Q: What chemical problem does this site pose for a binder?

A: The target, an archaeal HEAT repeat domain-containing protein, presents a largely helical surface where tryptophans lie among acidic and basic side chains. A binder has to cover greasy rings while leaving the neighboring charges with water or a suitable partner. All structures and binding outcomes here are computed predictions, not measurements.

Q: The target sequence is: MTSERQERINEDLRSGERGRVVQALDSLNEMLRAREADDTSIPPLTVLLCDDDARIRREATWSVGKLAQNKAIDHAPLDRLIALLGDEDAEVRENAAWALGEGAGVGIGQEEAIERLNALLGDGSAQVRGMAVWALGRMAERMRLAHRSSIPLLEGLLDDKSLHVRKGAEWTLERIRALDPRT

The starting nanobody, numbered sequentially like the target, is: QVQLVESGGGLVQAGGSLRLSCAASERRFSRLDAGWFRQAPGKEREFVAAIRWFDGGTDYADSVKGRFTISRDNNKNTISLQMNSLKPEDTAVYYCAARDESSDSYGPEYFDHWGQGTQVTVSS

Predicted starting complex, target first:
């Protein structure tokens, strides 16, 4: 049952007023950390995923991912999240990859994300590469969704400049290979 | 940079309990592996306990298994270490740490963010 607090937050998220939207995202973040929010915020958040302001896209994407992490989501705006893997803002790309990986933990995901996540394995940001690597591993582990095209790309990341990315690639390769040892 | 601040240290008699807490400055802390290390006088900094961000899995040094429990509070952006059945050999400065990398190893070189430490002293 959606609280009065969250109903008010959802109203402000829909307001079109920058200040009200920003304050509502902060208030929603507070509820998400307390595990008090439900997925009634998904429709207004989905609109904000397309906002012109990268700061709003960052917060909206994080909020969707947090709902998935809290297992408080029955469905997610997957097509929108997948599109955000190509966002101009590196933090938005990272948050989108994270949200897809968390979604896999609750059985929410689709094979179409794999091609876009593969593209992020070459991203200029080590944080984005690492999160994309992790998301691929989560999809393999939790949903048994994987594709052979990821394997050579992940193998290339074993030499990545970032220790984070190298170790993530090992972790994810193990999980993808476990699904089909012949791949 | 994630800033980490420990609290809860102090003096306790053997057999007693303490609870350490570590607060993080940045919300991205919820997407970092985090843990506790300790350093006794004249010794190397050693791993105590860790909690993984992505599945909440925990790992412990053999010397503390069954006595210490690590936990995470996403609402407060903190981790905690409940230390029970304390022994004089648990006397050390305890450090909160976090890392961007996922790894099977818990050497201090794998952790990127460190607190200043809090003293725990266990008397006989």
């Amino acid at each position: 049952m959606t609280s009065e607090r969250q109903e008010r937050i959802n109203e402000d998220l829909r307001s079109g007023e920058r200040g009200r939207v920003v304050q509502a995202l902060d208030s929603l973040n507070e509820m998400l950390r307390a595990r008090e929010a439900d997925d009634t915020s998904i429709p207004p958040l989905t609109v904000l995923l397309c906002d012109d302001d990268a700061r709003i896209r960052r917060e909206a994407t994080w909020s969707v991912g947090k709902l998935a992490q809290n297992k408080a989501i029955d469905h997610a705006p997957l097509d929108r999240l997948i599109a955000l893997l190509g966002d101009e803002d590196a933090e938005v790309r990272e948050n989108a990859a994270w949200a897809l990986g968390e979604g896999a933990g609750v059985g929410i995901g689709q094979e179409e994300a794999i091609e876009r996540l593969n593209a992020l394995l070459g991203d200029g940001s080590a944080q984005v590469r690492g999160m994309a690597v992790w998301a691929l591993g989560r999809m393999a582990e939790r949903m048994r969704l994987a594709h052979r095209s990821s394997i050579p790309l992940l193998e290339g990341l074993l030499d990545d400049k970032s220790l984070h990315v190298r170790k993530g690639a090992e972790w994810t390769l193990e999980r993808i290979r476990a699904l089909d040892p012949r791949t | 940079q994630v800033q980490l601040v420990e609290s809860g240290g102090g003096l306790v008699q053997a057999g007693g309990s303490l609870r350490l807490s570590c607060a993080a400055s940045e919300r991205r802390f919820s997407r970092l592996d985090a843990g506790w290390f300790r350093q006794a006088p004249g010794k190397e900094r050693e791993f105590v306990a860790a909690i993984r961000w992505f599945d909440g899995g925990t790992d412990y040094a053999d010397s503390v298994k069954g006595r210490f429990t690590i936990s995470r509070d996403n609402n407060k952006n903190t981790i905690s270490l409940q230390m029970n059945s304390l022994k004089p050999e648990d006397t050390a400065v305890y450090y909160c740490a976090a890392r961007d990398e996922s790894s099977d190893s818990y050497g201090p070189e794998y952790f990127d963010h460190w607190g200043q430490g809090t003293q725990v002293t266990v008397s006989s």

How do they meet?

A: In CDR1, the binder's R27 forms salt bridges with target E59 and E91 and lies against W62. Its R31 pairs with target E94, hydrogen bonds to N95 and rests on W98. In CDR2, binder W53 sits against target W98, M131 and W134, and binder F54 against target W171.

Q: The first round makes R28V + F54Q, in CDR1 and CDR2. What happens?

A: The pair comes out behind in the prediction, so the starting design remains the running best. Binder R28 only grazes target Q127, whereas F54 covers target W171. The variant has no reliable pose. Replacing an aromatic ring with a polar amide may be costly, but the substitutions cannot be judged separately.

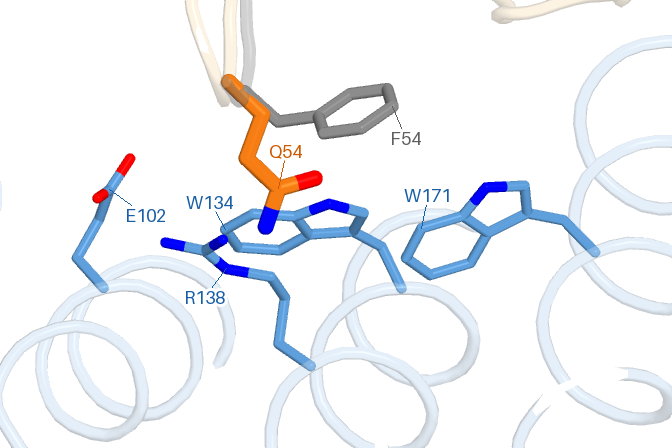
F54Q is laid onto the earlier pose near target E102, W134, R138 and W171, with the old side chain gray, the new one orange and target residues blue. Here and below, any dashes link polar atoms that lie close in one sampled model; the text follows the consensus of the predictions, so the two can differ.

Q: What about F54P + D100E, in CDR2 and CDR3?

A: This ranks worse and is dropped. Proline removes the ring facing target W171 and constrains the backbone, while glutamate lengthens a side chain that just brushes target Q127 and H164. With no dependable pose, either could be responsible.

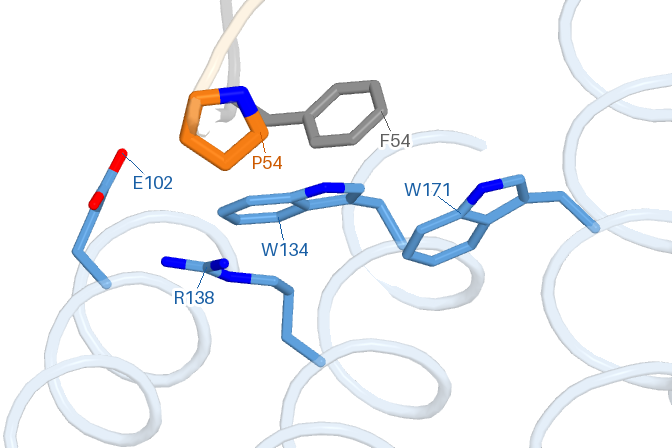
F54P is overlaid on the earlier pose beside target W134, R138 and W171.

Q: How does E101L fare in CDR3?

A: It ranks better and becomes the running best. The binder's glutamate has only marginal contact with target H164, and the leucine finds no consistent partner, so the contacts do not explain the gain.

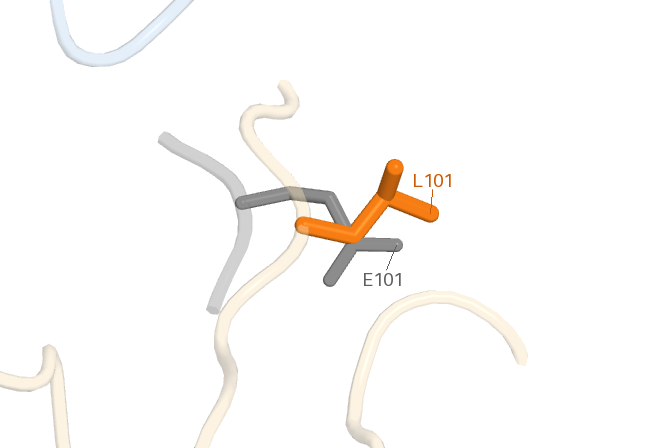
E101L is shown in the new pose, with no target residue close enough to draw.

Q: And S102T, next door?

A: The prediction puts it far ahead, and it is carried forward. Binder S102 lies against target H164, but T102 rests on target W171. Threonine keeps the hydroxyl and adds a methyl group, which plausibly suits the indole surface.

Elsewhere, binder F54 gains contact with target R138, and the backbone of binder S30 hydrogen bonds to target Q69. Binder R52 also comes near target R175, a like charge. The benefit may therefore involve the wider fit.

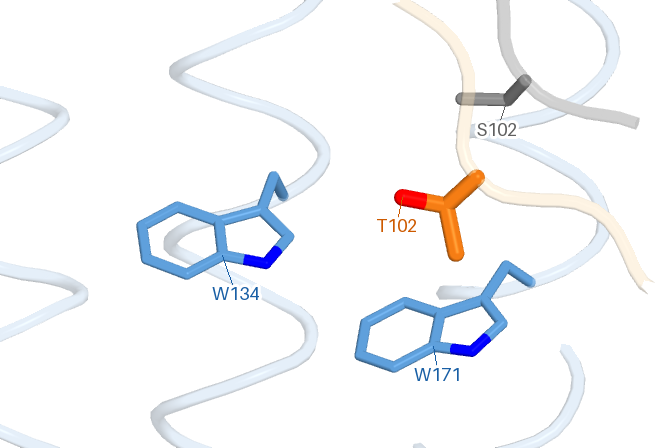
S102T is shown in the new pose with target W134 and W171.

Q: What comes of F54Q + E109L, in CDR2 and CDR3?

A: Together they rank far worse and are discarded. Binder F54 now nestles among target W134, R138 and W171, while E109 scarcely reaches target L163. No trustworthy pose emerges. Losing the ring is the likelier cause, given its contacts, though this round does not isolate it.

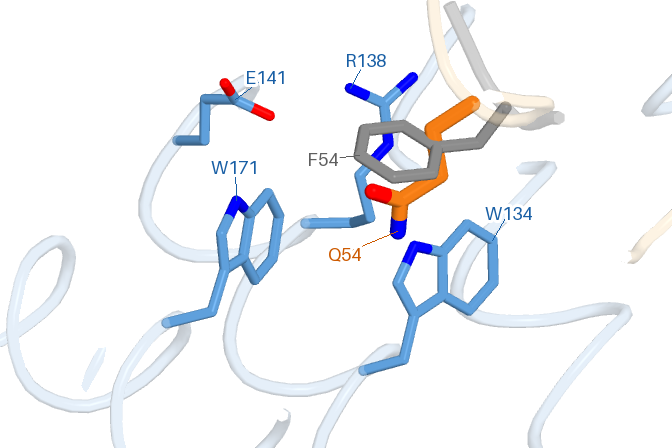
F54Q is laid onto the earlier pose near target W134, R138, E141 and W171.

Q: How does R27H do in CDR1?

A: It comes out far behind in the prediction, leaving the running best unchanged. The binder's arginine reaches target E59 and E91 while lying along W62, and the variant has no reliable pose. Histidine is shorter and mostly neutral, so it probably cannot serve both the acids and the ring.

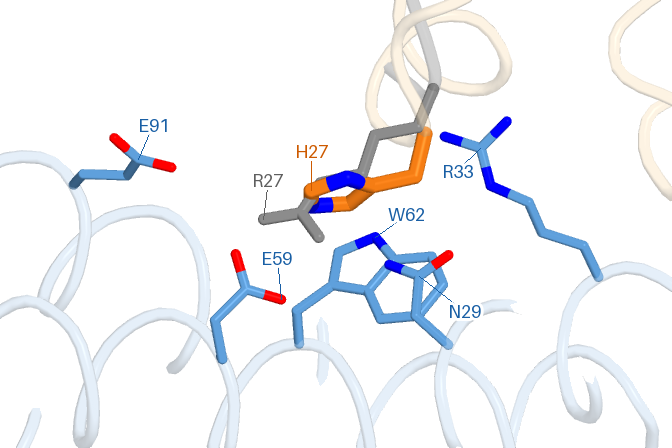
R27H is shown with target E59, W62 and E91.

Q: What does D100S do in CDR3?

A: It ranks about the same and is not adopted. The binder's aspartate skims target H164, and serine hydrogen bonds to it. A new hydrogen bond need not improve predicted binding, perhaps because it replaces bonds to water.

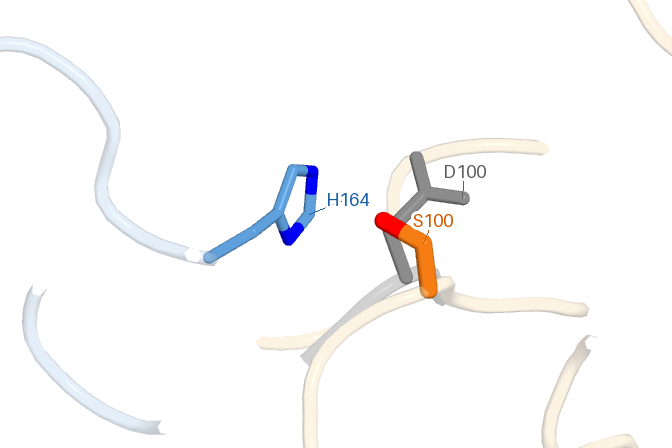
D100S is shown beside target H164.

Q: And S103G, in the same loop?

A: That ranks worse, so serine stays. Binder S103 sits against target K167, which glycine hardly reaches. Binder T102 also loses its contact with target W171, and binder Y110 its contact with K167. Glycine's flexibility may loosen the loop, spreading the cost beyond the missing side chain.

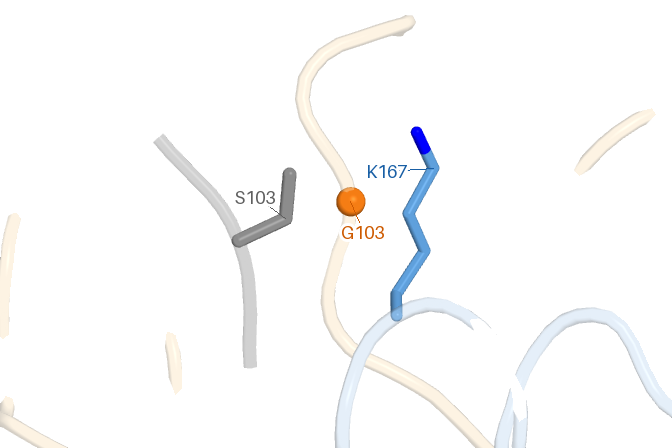
S103G is shown beside target K167.

Q: What follows from R31H + F54Q, in CDR1 and CDR2?

A: The variant falls far behind in the prediction and is set aside. In the running best, binder R31 lies against target W62, W98 and M131, pairs with E94 and hydrogen bonds to N95. Binder F54 covers target W134, R138 and W171. No credible pose remains, and because both well-connected residues change together, their shares of the loss are unknown.

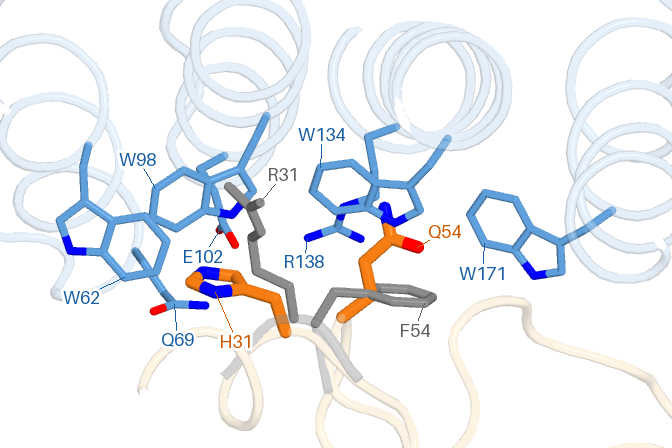
R31H + F54Q is overlaid on the earlier pose with target W62, W98, W134, R138 and W171.

Q: Where does S30V + Y110E land, in CDR1 and CDR3?

A: It comes out ahead in the prediction, and both substitutions join the running best. Binder V30 keeps the backbone hydrogen bond to target Q69 and adds nonpolar contact with target W62. Binder Y110 rests on target L163 and K167, whereas E110 forms a salt bridge with K167. Binder R31 also settles against target E94. Valine beside a ring and an acid beside lysine both make chemical sense, but neither can take the credit alone.

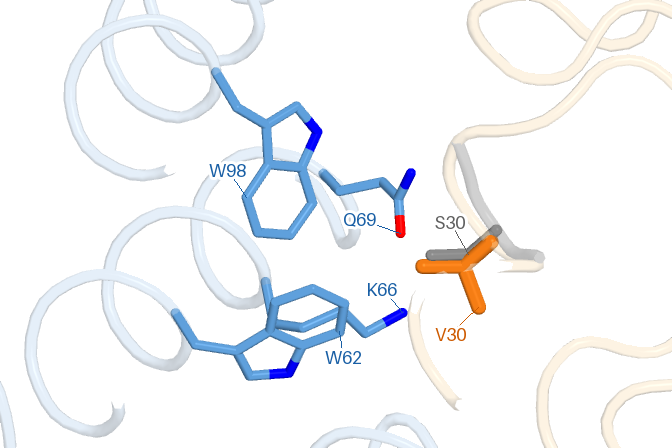
S30V is shown with target W62, K66, Q69 and W98.

Q: What is the result of D104N in CDR3?

A: The prediction leaves it about level, and the aspartate is retained. Binder D104 sits near target E174, another negative charge, while neutral asparagine lightly touches target W171 and E174. Removing the apparent repulsion brings no clear gain, possibly because water already screens it.

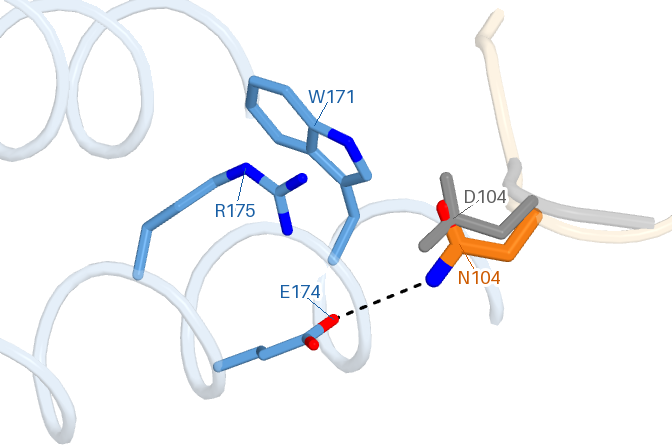
D104N is shown with target W171, E174 and R175.

Q: How does V30Y turn out in CDR1?

A: It ranks far worse, and valine stays. The tyrosine lies on target W98, giving up valine's contact with target W62 and the backbone hydrogen bond to Q69. The pose shifts: binder R31 leaves target W62, and binder W53 trades target W98 for M131. New contacts from the binder's framework N75 to target R35 and K66 do not make up for it. Tyrosine seems too bulky for a place that accommodates serine or valine.

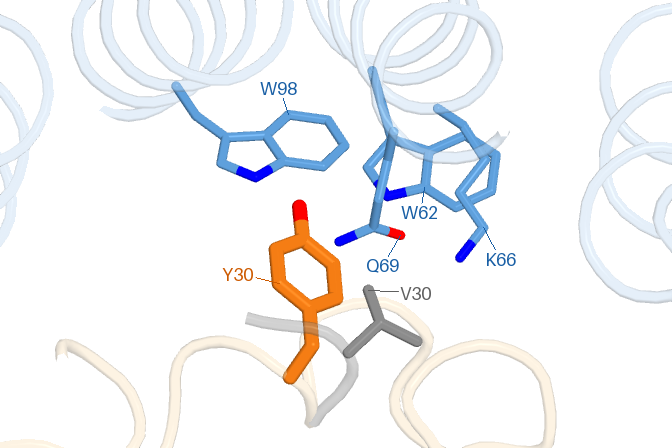
V30Y is shown with target W62, K66, Q69 and W98.

Q: What about R28W, also in CDR1?

A: The prediction places it far behind, so it is not kept. The binder's arginine only grazes target W62, while tryptophan rests against it, and binder R52 moves away from target R175. These changes look harmless and do not account for the result.

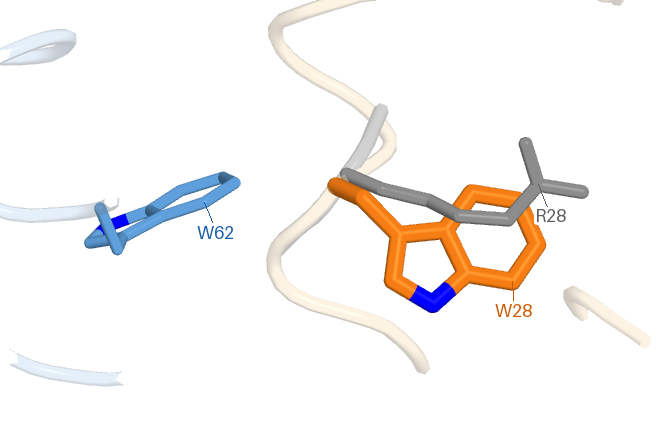
R28W is shown beside target W62.

Q: And R52P in CDR2?

A: This ranks far worse and is dropped. Binder R52 sits near the like charge of target R175, but the proline variant yields no dependable pose. Proline restricts the backbone and removes its amide hydrogen, which may distort the loop carrying binder W53 and F54. That says little about the charge itself.

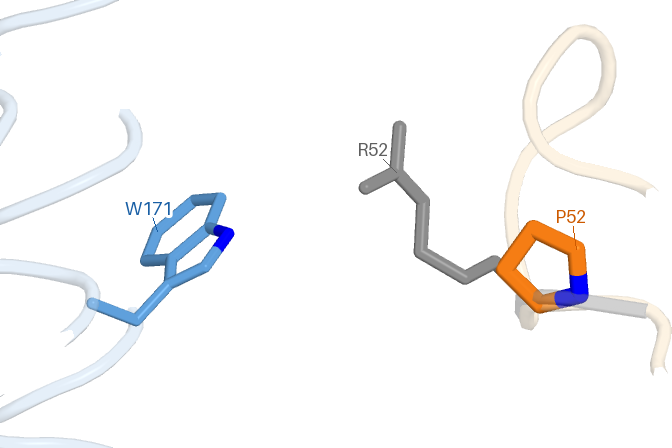
R52P is laid onto the earlier pose near target W171.

Q: How does F54M fare in CDR2?

A: It comes out far behind in the prediction, and phenylalanine stays. Binder M54 contacts target W134 and G168, with a backbone hydrogen bond to W134, but lacks the ring's contacts with target R138 and W171. The pose shifts, taking binder W53 off target W98 and breaking binder V30's bond to target Q69, although binder D104 gains a salt bridge with target K167.

This substitution isolates position 54 and suggests that hydrophobicity alone is insufficient. A flat aromatic ring seems to matter, consistent with the glutamine and proline variants.

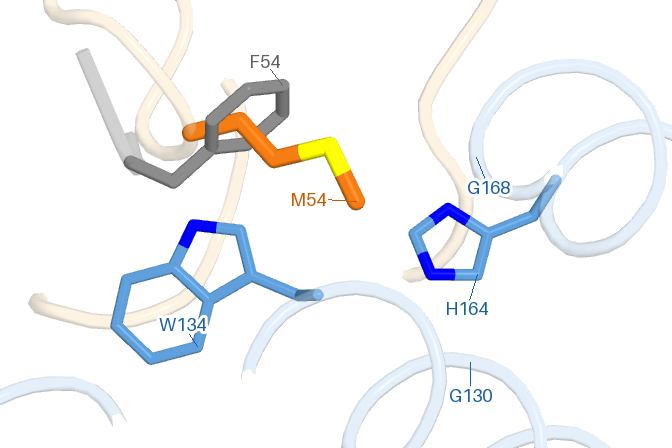
F54M is shown in the new pose with target G130, W134, H164 and G168.

Q: Which design is best overall?

A: The one carrying S30V + E101L + S102T + Y110E, which ranks far better than the start and has a confidently predicted interface.

Its sequence is: QVQLVESGGGLVQAGGSLRLSCAASERRFVRLDAGWFRQAPGKEREFVAAIRWFDGGTDYADSVKGRFTISRDNNKNTISLQMNSLKPEDTAVYYCAARDLTSDSYGPEEFDHWGQGTQVTVSS

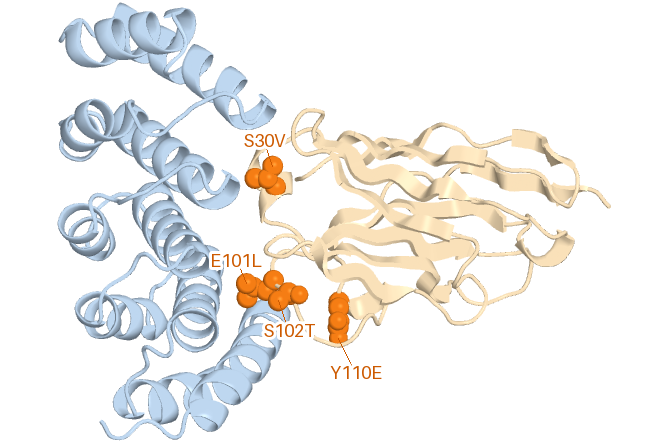
The final complex shows the target in pale blue, the binder in pale orange and the side chains that differ from the start as orange spheres.

Q: What does this target want from a binder?

A: The predictions favor long, positive side chains that meet both acids and tryptophans: binder R27 at target E59 and W62, and binder R31 at target E94, W62 and W98. They favor aromatic rings in CDR2, with binder F54 against target W134, R138 and W171. Binder W53 covers target W98 and W134, though it is never varied. The evidence is most direct for R27 and F54.

In CDR3, they favor small side chains, with binder T102 on target W171 and S103 on target K167. Binder L101 is preferred to glutamate and lies against target H164 in the final model. Compact V30 beside target W62 and acidic E110 beside target K167 are supported as a pair.

They disfavor histidine at binder position 27, bulky aromatics at 28 or 30, proline at 52, loss of the ring at 54 and glycine at 103. Neutralizing binder D100 or D104 makes little predicted difference.